# Editing a minibinder against Tissierellia adenylate cyclase 2

The target is adenylate cyclase 2 from Tissierellia, possibly a single domain of it. The site spans a helix face, several strands and nearby loops, mixing hydrophobic and charged side chains.

Target sequence: MEKELECKVFTDDFNALMDKAIEMGAKMIAHEIQDNILIESNDFDLINNSDYLRIRITEDIFNNKTKKYLTYKKRINDTNVRHYDEYTIEFDNEENLKQILRFVKLDKQSSSKKERKSFEFMGARLDFDRWDKDFYPYPYLEIEVKNEEHLTQIINKLGIRKDQISTESISELRLKLQEN

Starting 74-residue minibinder: MEKIEKFRAYIVENVEGEYFAIIEYETEKGNFRSAAFKLTEEKLKKLLAIMGDKPGAVKDPEGVFEVIEILEEE

The predicted pose of the binder on its target:
């Protein structure tokens, strides 16, 4: 199975970066409004504290479709790179799934909304993400590439500096907001 | 109703070669809304005449309203 590298890019002008990618030939794959529901327990931690379980309700504006996913992301220990294995199923009945999870003590269910605009660009996936302001106030670009050389090509083409790049999860980034 | 403060309209191409107009706005409280409209060749030509060939050309309410009028044409 393929394991992609990904990173987040923070910029002073999110729309300008998106406009540059579009001007250079990026093609839109998807335009999603997502409700992301983090599933935790008030009684126990997941087996690995770095793992997470999430319900994602995705509205695809291009196709006028809603899809609902349950995903477990398993942190893979790697000395140089953060990455995750994902185990995902699609489901239909959101209310029953939430209640089933509550019955087995997965009862801390935190919702946040994200807009994702996804593009294909030079063989990479570009995801321009924007969360509700209360959850995370800084929009960012996620770049998904095949390897480090591919990442270098993308960031050079888009004029991205290395100090703009983060490999942190959204949870880690939110914790940093609270520290300072 | 919240006051809408930031507007943006632009054109994108998808991986299948179809064109869409994207209309976005942000309210004074930081809430955002987006809409996507698939374009006919006729509407694409009209919008390019207004916007030019560069993304991000329309950022004001008057320009966005003009784009919406074209999108609503029969």
């Amino acid at each position: 199975m393929e394991k992609e590298l990904e990173c987040k890019v923070f910029t002073d002008d999110f729309n300008a970066l998106m406009d540059k990618a579009i001007e250079m030939g990026a093609k839109m794959i998807a335009h999603e409004i997502q409700d992301n529901i983090l599933i935790e327990s008030n009684d126990f931690d997941l087996i690995n504290n770095s793992d997470y379980l999430r319900i994602r309700i995705t509205e695809d504006i291009f196709n006028n479709k809603t899809k609902k996913y349950l995903t477990y992301k398993k942190r893979i220990n790697d000395t140089n790179v953060r990455h995750y294995d994902e185990y995902t199923i699609e489901f239909d009945n959101e209310e029953n799934l939430k209640q089933i999870l509550r019955f087995v003590k997965l009862d801390k269910q935190s919702s946040s909304k994200k807009e994702r605009k996804s593009f294909e660009f030079m063989g990479a996936r570009l995801d321009f993400d924007r969360w509700d302001k209360d959850f995370y106030p800084y929009p960012y670009l996620e770049i998904e590439v095949k390897n480090e050389e591919h990442l270098t090509q993308i960031i050079n083409k888009l004029g991205i500096r290395k100090d703009q790049i983060s490999t942190e999860s959204i949870s880690e980034l939110r914790l940093k907001l609270q520290e300072n | 109703m919240e006051k809408i403060e930031k507007f943006r309209a632009y054109i994108v191409e998808n991986v299948e070669g179809e064109y869409f107009a994207i209309i976005e706005y942000e309210t004074e409280k930081g809430n955002f809304r987006s809409a996507a409209f698939k374009l006919t060749e006729e509407k694409l030509k009209k919008l390019l005449a207004i916007m030019g060939d560069k993304p991000g050309a329309v950022k004001d309410p008057e320009g966005v309203f003009e784009v919406i009028e074209i999108l609503e044409e029969e």

All structures and binding outcomes here are computed, and none has been checked by experiment.

In the starting model, the binder's first strand pairs with the backbone of target M28, while binder Y10 and V12 cover target I22. Salt bridges join binder R8, E13, E24 and E26 to target D19, K27, K117 and R130, respectively. Each candidate is built from and compared with the current lead, initially this design.

## Candidate 1: E13->R, N14->E, E24->Q

Together, E13->R, N14->E and E24->Q are predicted to be severely damaging. In the lead, binder E13 and second-strand E24 pair with target K27 and K117, while binder N14 only grazes the target. The candidate cannot be placed reliably, so its contacts are unknown, but losing both acids is a plausible cause.

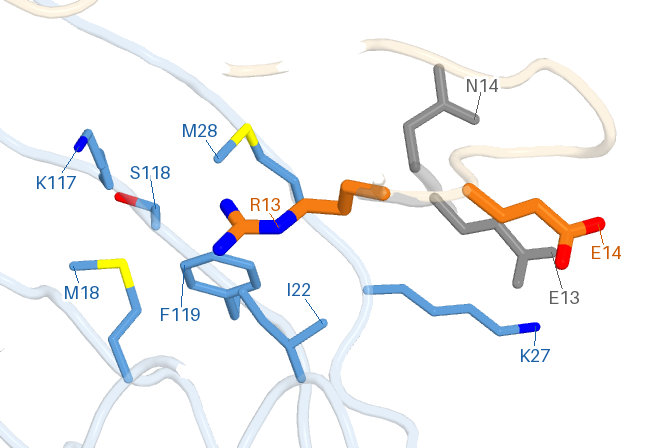
E13->R and N14->E are overlaid on the lead's pose near target K27 and M28, with old side chains gray, new ones orange and target residues blue. These views use one predicted model apiece and draw its polar contacts as dashes; only those that persist from model to model count as bonds in the text.

## Candidate 2: E13->F

With E13->F alone, predicted affinity is much lower. Binder E13 lies against target K27, pairs with its charge and makes a backbone hydrogen bond to target M28. Phenylalanine yields no dependable binding mode. An aromatic ring cannot form that salt bridge, and its bulk may also disturb the strand pairing.

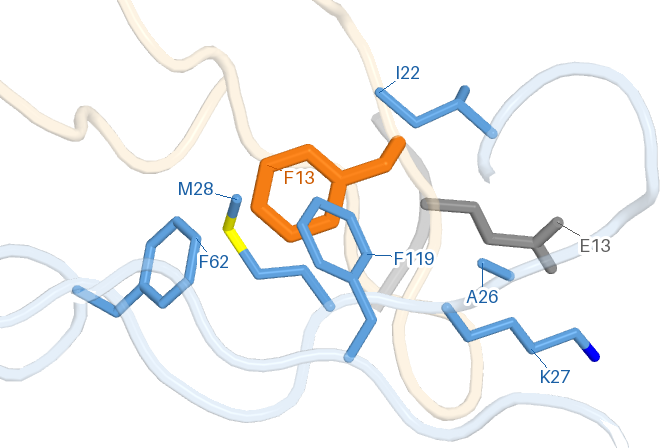
E13->F is overlaid on the lead's pose beside target A26, K27 and M28.

## Candidate 3: N14->A

N14->A is predicted to be advantageous, and this candidate becomes the current lead. The first-strand asparagine only brushes target K27 and M28, whereas alanine rests against target F62. A methyl group may sit comfortably by that ring because it has no polar atoms to strip of water.

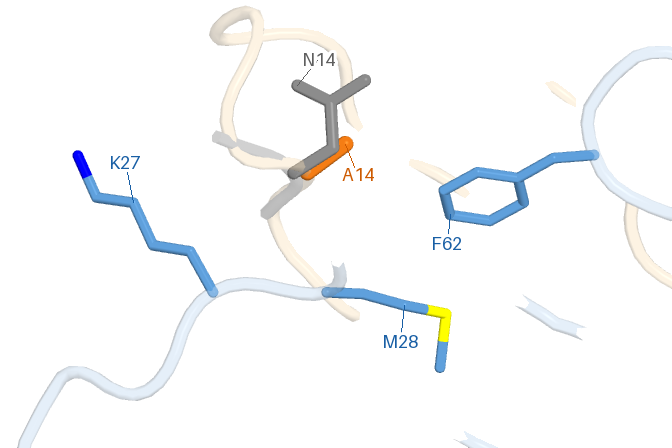
N14->A is shown with target K27, M28 and F62.

## Candidate 4: F20->L, E24->Q, A36->I

Combining F20->L, E24->Q and A36->I is predicted to impair binding greatly. In the lead, binder F20 meets target F62, binder E24 pairs with target K117, and third-strand A36 skims target H31 and I61. The new placement is uncertain. Neutralizing E24 recurs from candidate 1, though the lost ring or added bulk could also matter.

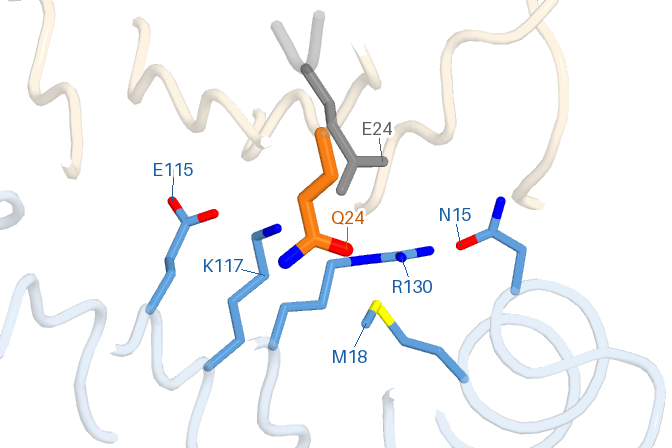
E24->Q is superimposed on the lead's pose near target E115 and K117.

## Candidate 5: F20->E, E24->R, A57->I

Predicted affinity is far lower with F20->E, E24->R and A57->I. No trustworthy complex emerges. In the lead's geometry, an acid would face target F62 and an arginine would face target K117, both likely mismatches. Binder loop residue A57 has only marginal contact with target D19, and its edit's role is unclear.

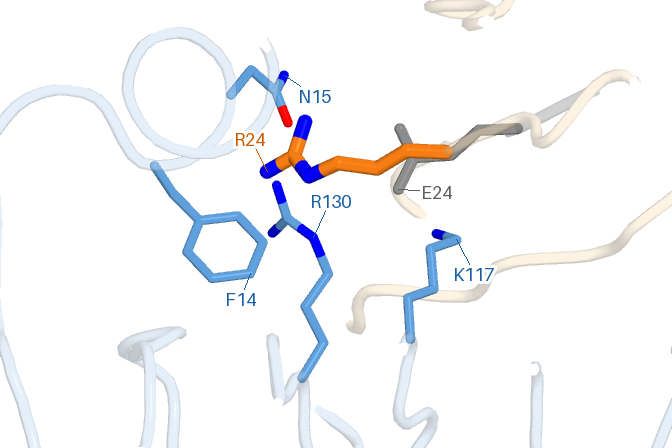
E24->R is laid onto the lead's pose near target K117 and R130.

## Candidate 6: V15->L, F20->Y, F32->W

V15->L, F20->Y and F32->W are jointly predicted to improve binding, and all are carried into the new lead. In a binder loop, L15 keeps valine's contact with target K27 and backbone bond to M28, and also reaches target I29. Binder Y20 and W32 lie against target F62 and R130, as the phenylalanines do. The longer hydrophobic reach may help, but no edit is isolated here.

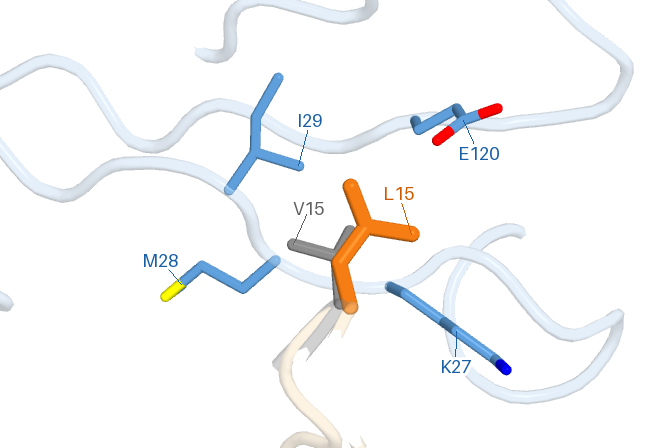
V15->L is shown beside target K27, M28 and I29.

## Candidate 7: E24->D, A36->S, V67->I

E24->D, A36->S and V67->I are predicted to be tolerated without a gain, so the lead stays. Binder D24 retains the salt bridge to target K117, which also gains a hydrogen bond from binder Y10. Serine turns alanine's faint contact with target H31 into a hydrogen bond. Position 67, on the binder's second helix, has no lasting contact either way. The new bonds may merely replace bonds to water.

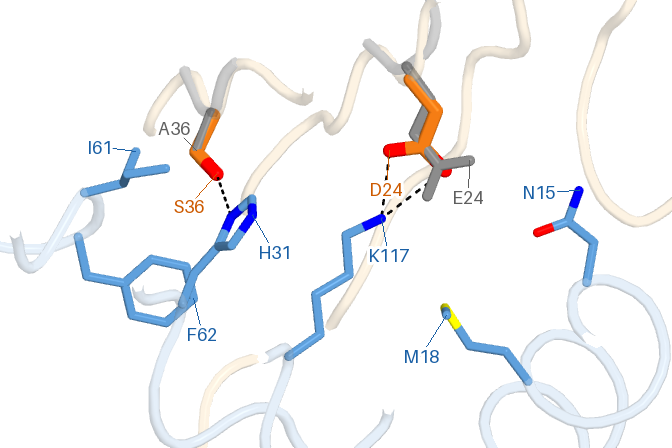
E24->D and A36->S appear with target H31, I61 and K117.

## Candidate 8: E24->D

On its own, E24->D leaves predicted affinity about level and is not kept. The shorter acid still reaches target K117, and binder Y10 again hydrogen-bonds to that lysine. Exact side-chain length seems unimportant while the charge pair survives.

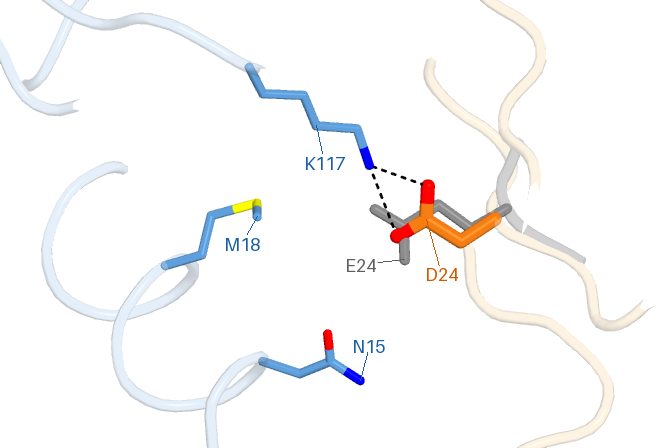
E24->D appears near target N15, M18 and K117.

## Candidate 9: R8->E, Y10->R, E13->L

The first-strand edits R8->E, Y10->R and E13->L are predicted to be damaging. Binder position 8 loses its salt bridge to target D19 and hydrogen-bonds to target N15. Binder R10 takes over that bridge and meets target N15 and M18, but gives up tyrosine's contact with target I22. Binder L13 keeps the backbone bond and still touches target K27, without pairing its charge. Binder E24 also sits near the like-charged target E115. The relocated bridge apparently cannot offset these costs.

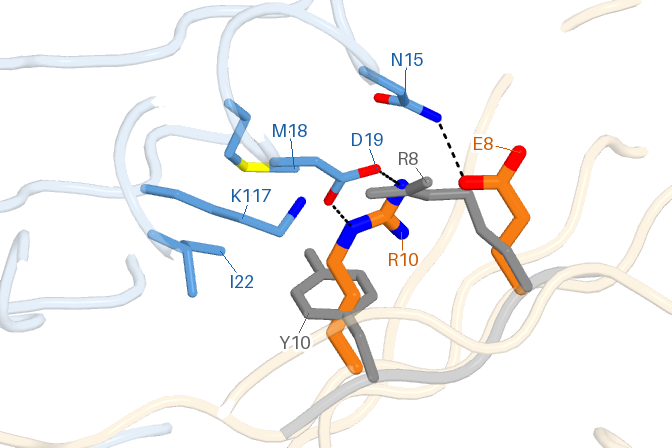
Y10->R and R8->E are shown with target N15, M18, D19 and I22.

## Candidate 10: E13->R, R33->Y, P55->G

With E13->R, R33->Y and P55->G, predicted affinity is sharply lower. Binder R13 preserves the backbone bond but puts positive charge beside target K27. Binder Y33 loses arginine's salt bridge to target D132, and glycine gives up the loop proline's contacts with target D19, I22 and E23.

Elsewhere, binder N31 releases target D132 and K133, and binder E24 approaches target E115. New links from binder Y10 to target K117 and binder E26 to target R130 do not compensate. Repulsion and lost contacts probably both contribute.

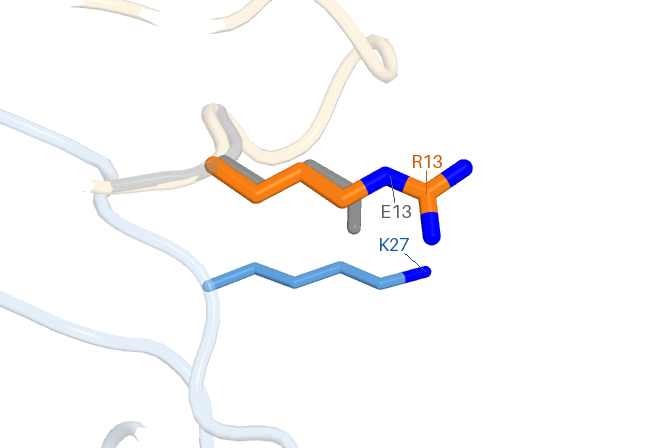
E13->R is shown next to target K27.

## Candidate 11: A14->N

The reversion A14->N is predicted to be tolerated, with little change, and the lead keeps alanine. Asparagine now touches target F62 too. Binder L15 loses its backbone bond to target M28, while binder I22 gains contact with M28 and binder Y10 bonds to target K117. Alanine's earlier advantage seems to depend on the surrounding sequence.

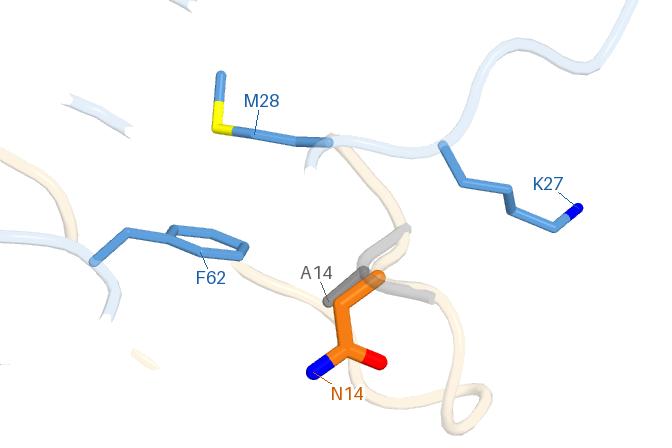
A14->N appears with target K27, M28 and F62.

## Candidate 12: Y20->F

Predicted affinity is essentially unchanged by Y20->F, so tyrosine stays. Either ring rests against target F62, suggesting that the hydroxyl is dispensable and that candidate 6 owes more to L15, W32 or both.

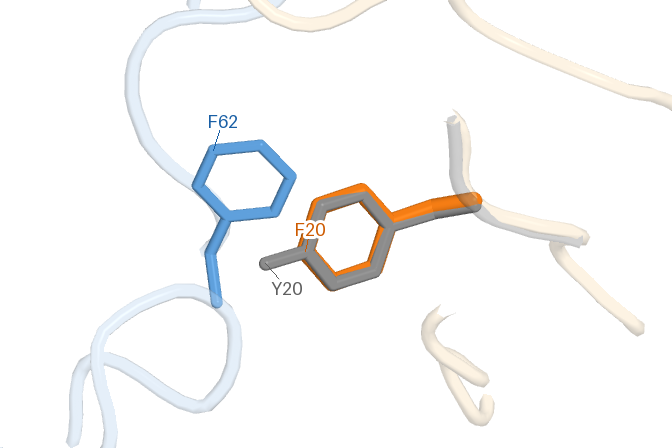
Y20->F is shown beside target F62.

## Candidate 13: Y10->W, E24->R, P55->K

Y10->W, E24->R and P55->K together are predicted to impair binding severely. The lead's Y10 and P55 both cover target I22, and its E24 pairs with target K117. The candidate's contacts cannot be read with confidence. Charge reversal at 24 is again a suspect, although larger residues against the target helix could contribute.

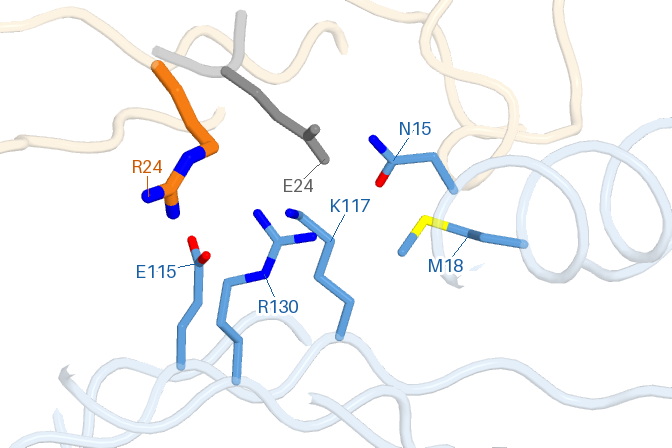
E24->R is overlaid on the lead's pose near target E115, K117 and R130.

## Candidate 14: R8->E, E24->Q, N31->Q

The set R8->E, E24->Q and N31->Q is predicted to be highly damaging. It removes the charge partners of target D19 and K117 and lengthens binder N31, which touches target D132 and bonds to the K133 backbone. With no credible bound arrangement, blaming the lost salt bridges remains an inference.

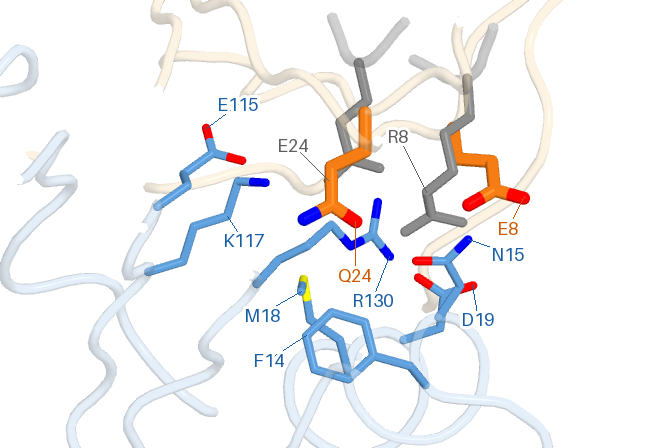
R8->E and E24->Q are laid onto the lead's pose near target D19 and K117.

## Candidate 15: P55->L

P55->L is predicted to be roughly neutral and is not adopted. Proline lies across target D19, I22 and E23, whereas leucine only skims E23. Those loop contacts appear expendable, pointing toward the other edits in candidates 10 and 13, though glycine and lysine may behave differently.

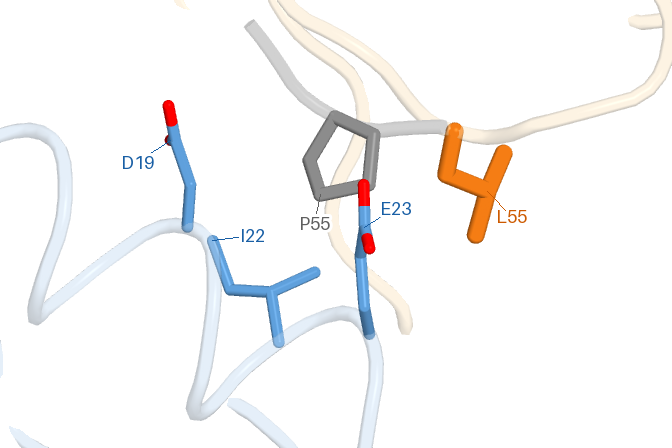
P55->L appears with target D19, I22 and E23.

## Candidate 16: I11->L, E42->K, L47->I

Predicted affinity is higher with I11->L, E42->K and L47->I, making this the current lead. First-strand position 11 only grazes target I22 before and after, and positions 42 and 47 in the binder's first helix make no persistent target contact. Binder Y10 newly leans on target K117, but the edited residues' own contacts do not explain the gain.

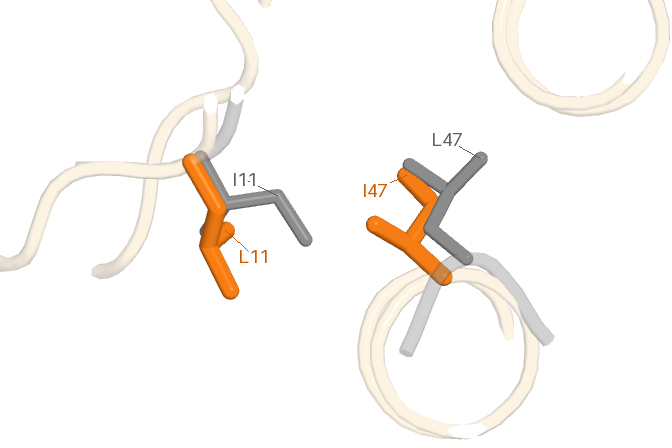
I11->L and L47->I are shown, with no target residue near enough to draw.

## Candidate 17: L15->R, E24->M, N31->A

L15->R, E24->M and N31->A are predicted to impair binding by a wide margin. They remove the leucine against target K27 and I29, the acid facing target K117 and the amide bonded to target K133. The resulting placement is unreliable, and any of these losses could be responsible.

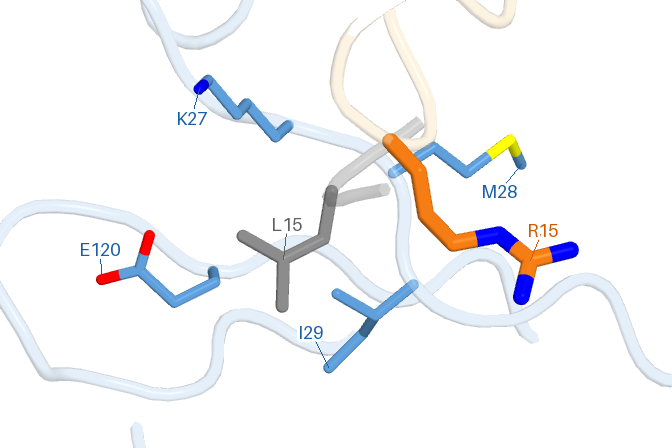
L15->R is superimposed on the lead's pose near target K27, M28 and I29.

## Candidate 18: E24->D

In the updated lead, E24->D is again predicted to be tolerated without benefit, so glutamate stays. The salt bridge to target K117 persists, while binder Y10 trades its packing against that lysine for a hydrogen bond.

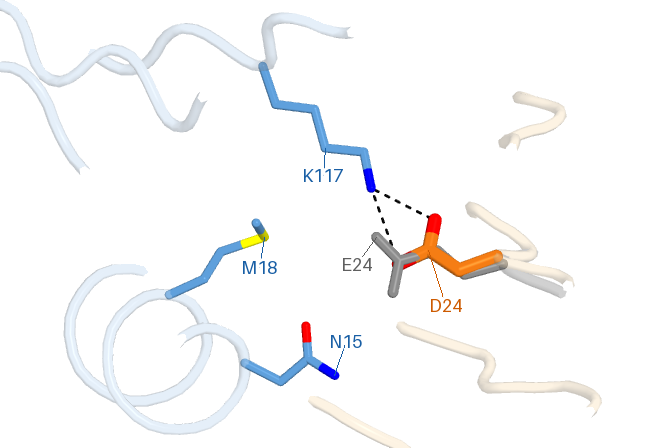
E24->D is shown with target N15, M18 and K117.

## The resulting design

Candidate 16 is the best overall, with much higher predicted affinity than the start. It carries I11->L, N14->A, V15->L, F20->Y, F32->W, E42->K and L47->I.

Final sequence: MEKIEKFRAYLVEALEGEYYAIIEYETEKGNWRSAAFKLTEKKLKKILAIMGDKPGAVKDPEGVFEVIEILEEE

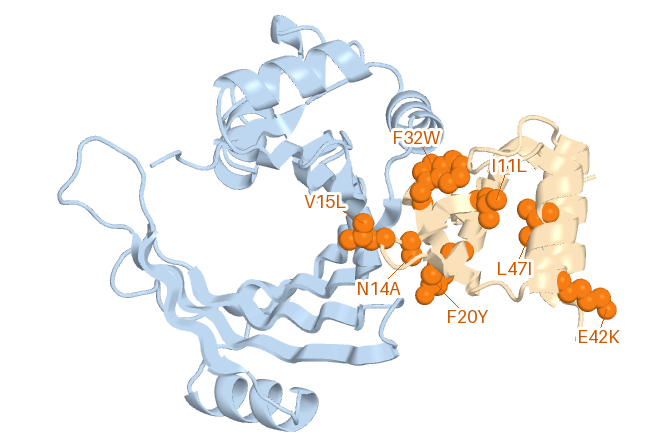
The whole final complex shows the target in pale blue and the binder in pale orange, with side chains that differ from the start as orange spheres.

## What this target wants from a binder

The predictions favor backbone pairing with target M28 through binder positions 13 and 15, surrounded by hydrophobic contacts. Binder Y10 and V12 cover the patch formed by target M18, I22, M28 and F119, and binder L15 reaches target I29. Phenylalanine or tyrosine at 20 suits target F62, and binder W32 lies against target R130.

They also favor acids facing the target's lysines: glutamate at binder 13 for K27, and glutamate or aspartate at binder 24 for K117. The final model has binder R8, R33 and K59 paired with target D19, D132 and E23, plus hydrogen bonds from binder N31 and S34, though none of these is tested alone.

The main thing to avoid is giving up either acid. Every candidate that does so has lower predicted affinity, usually far lower, with the caveat that only E13->F isolates such a loss.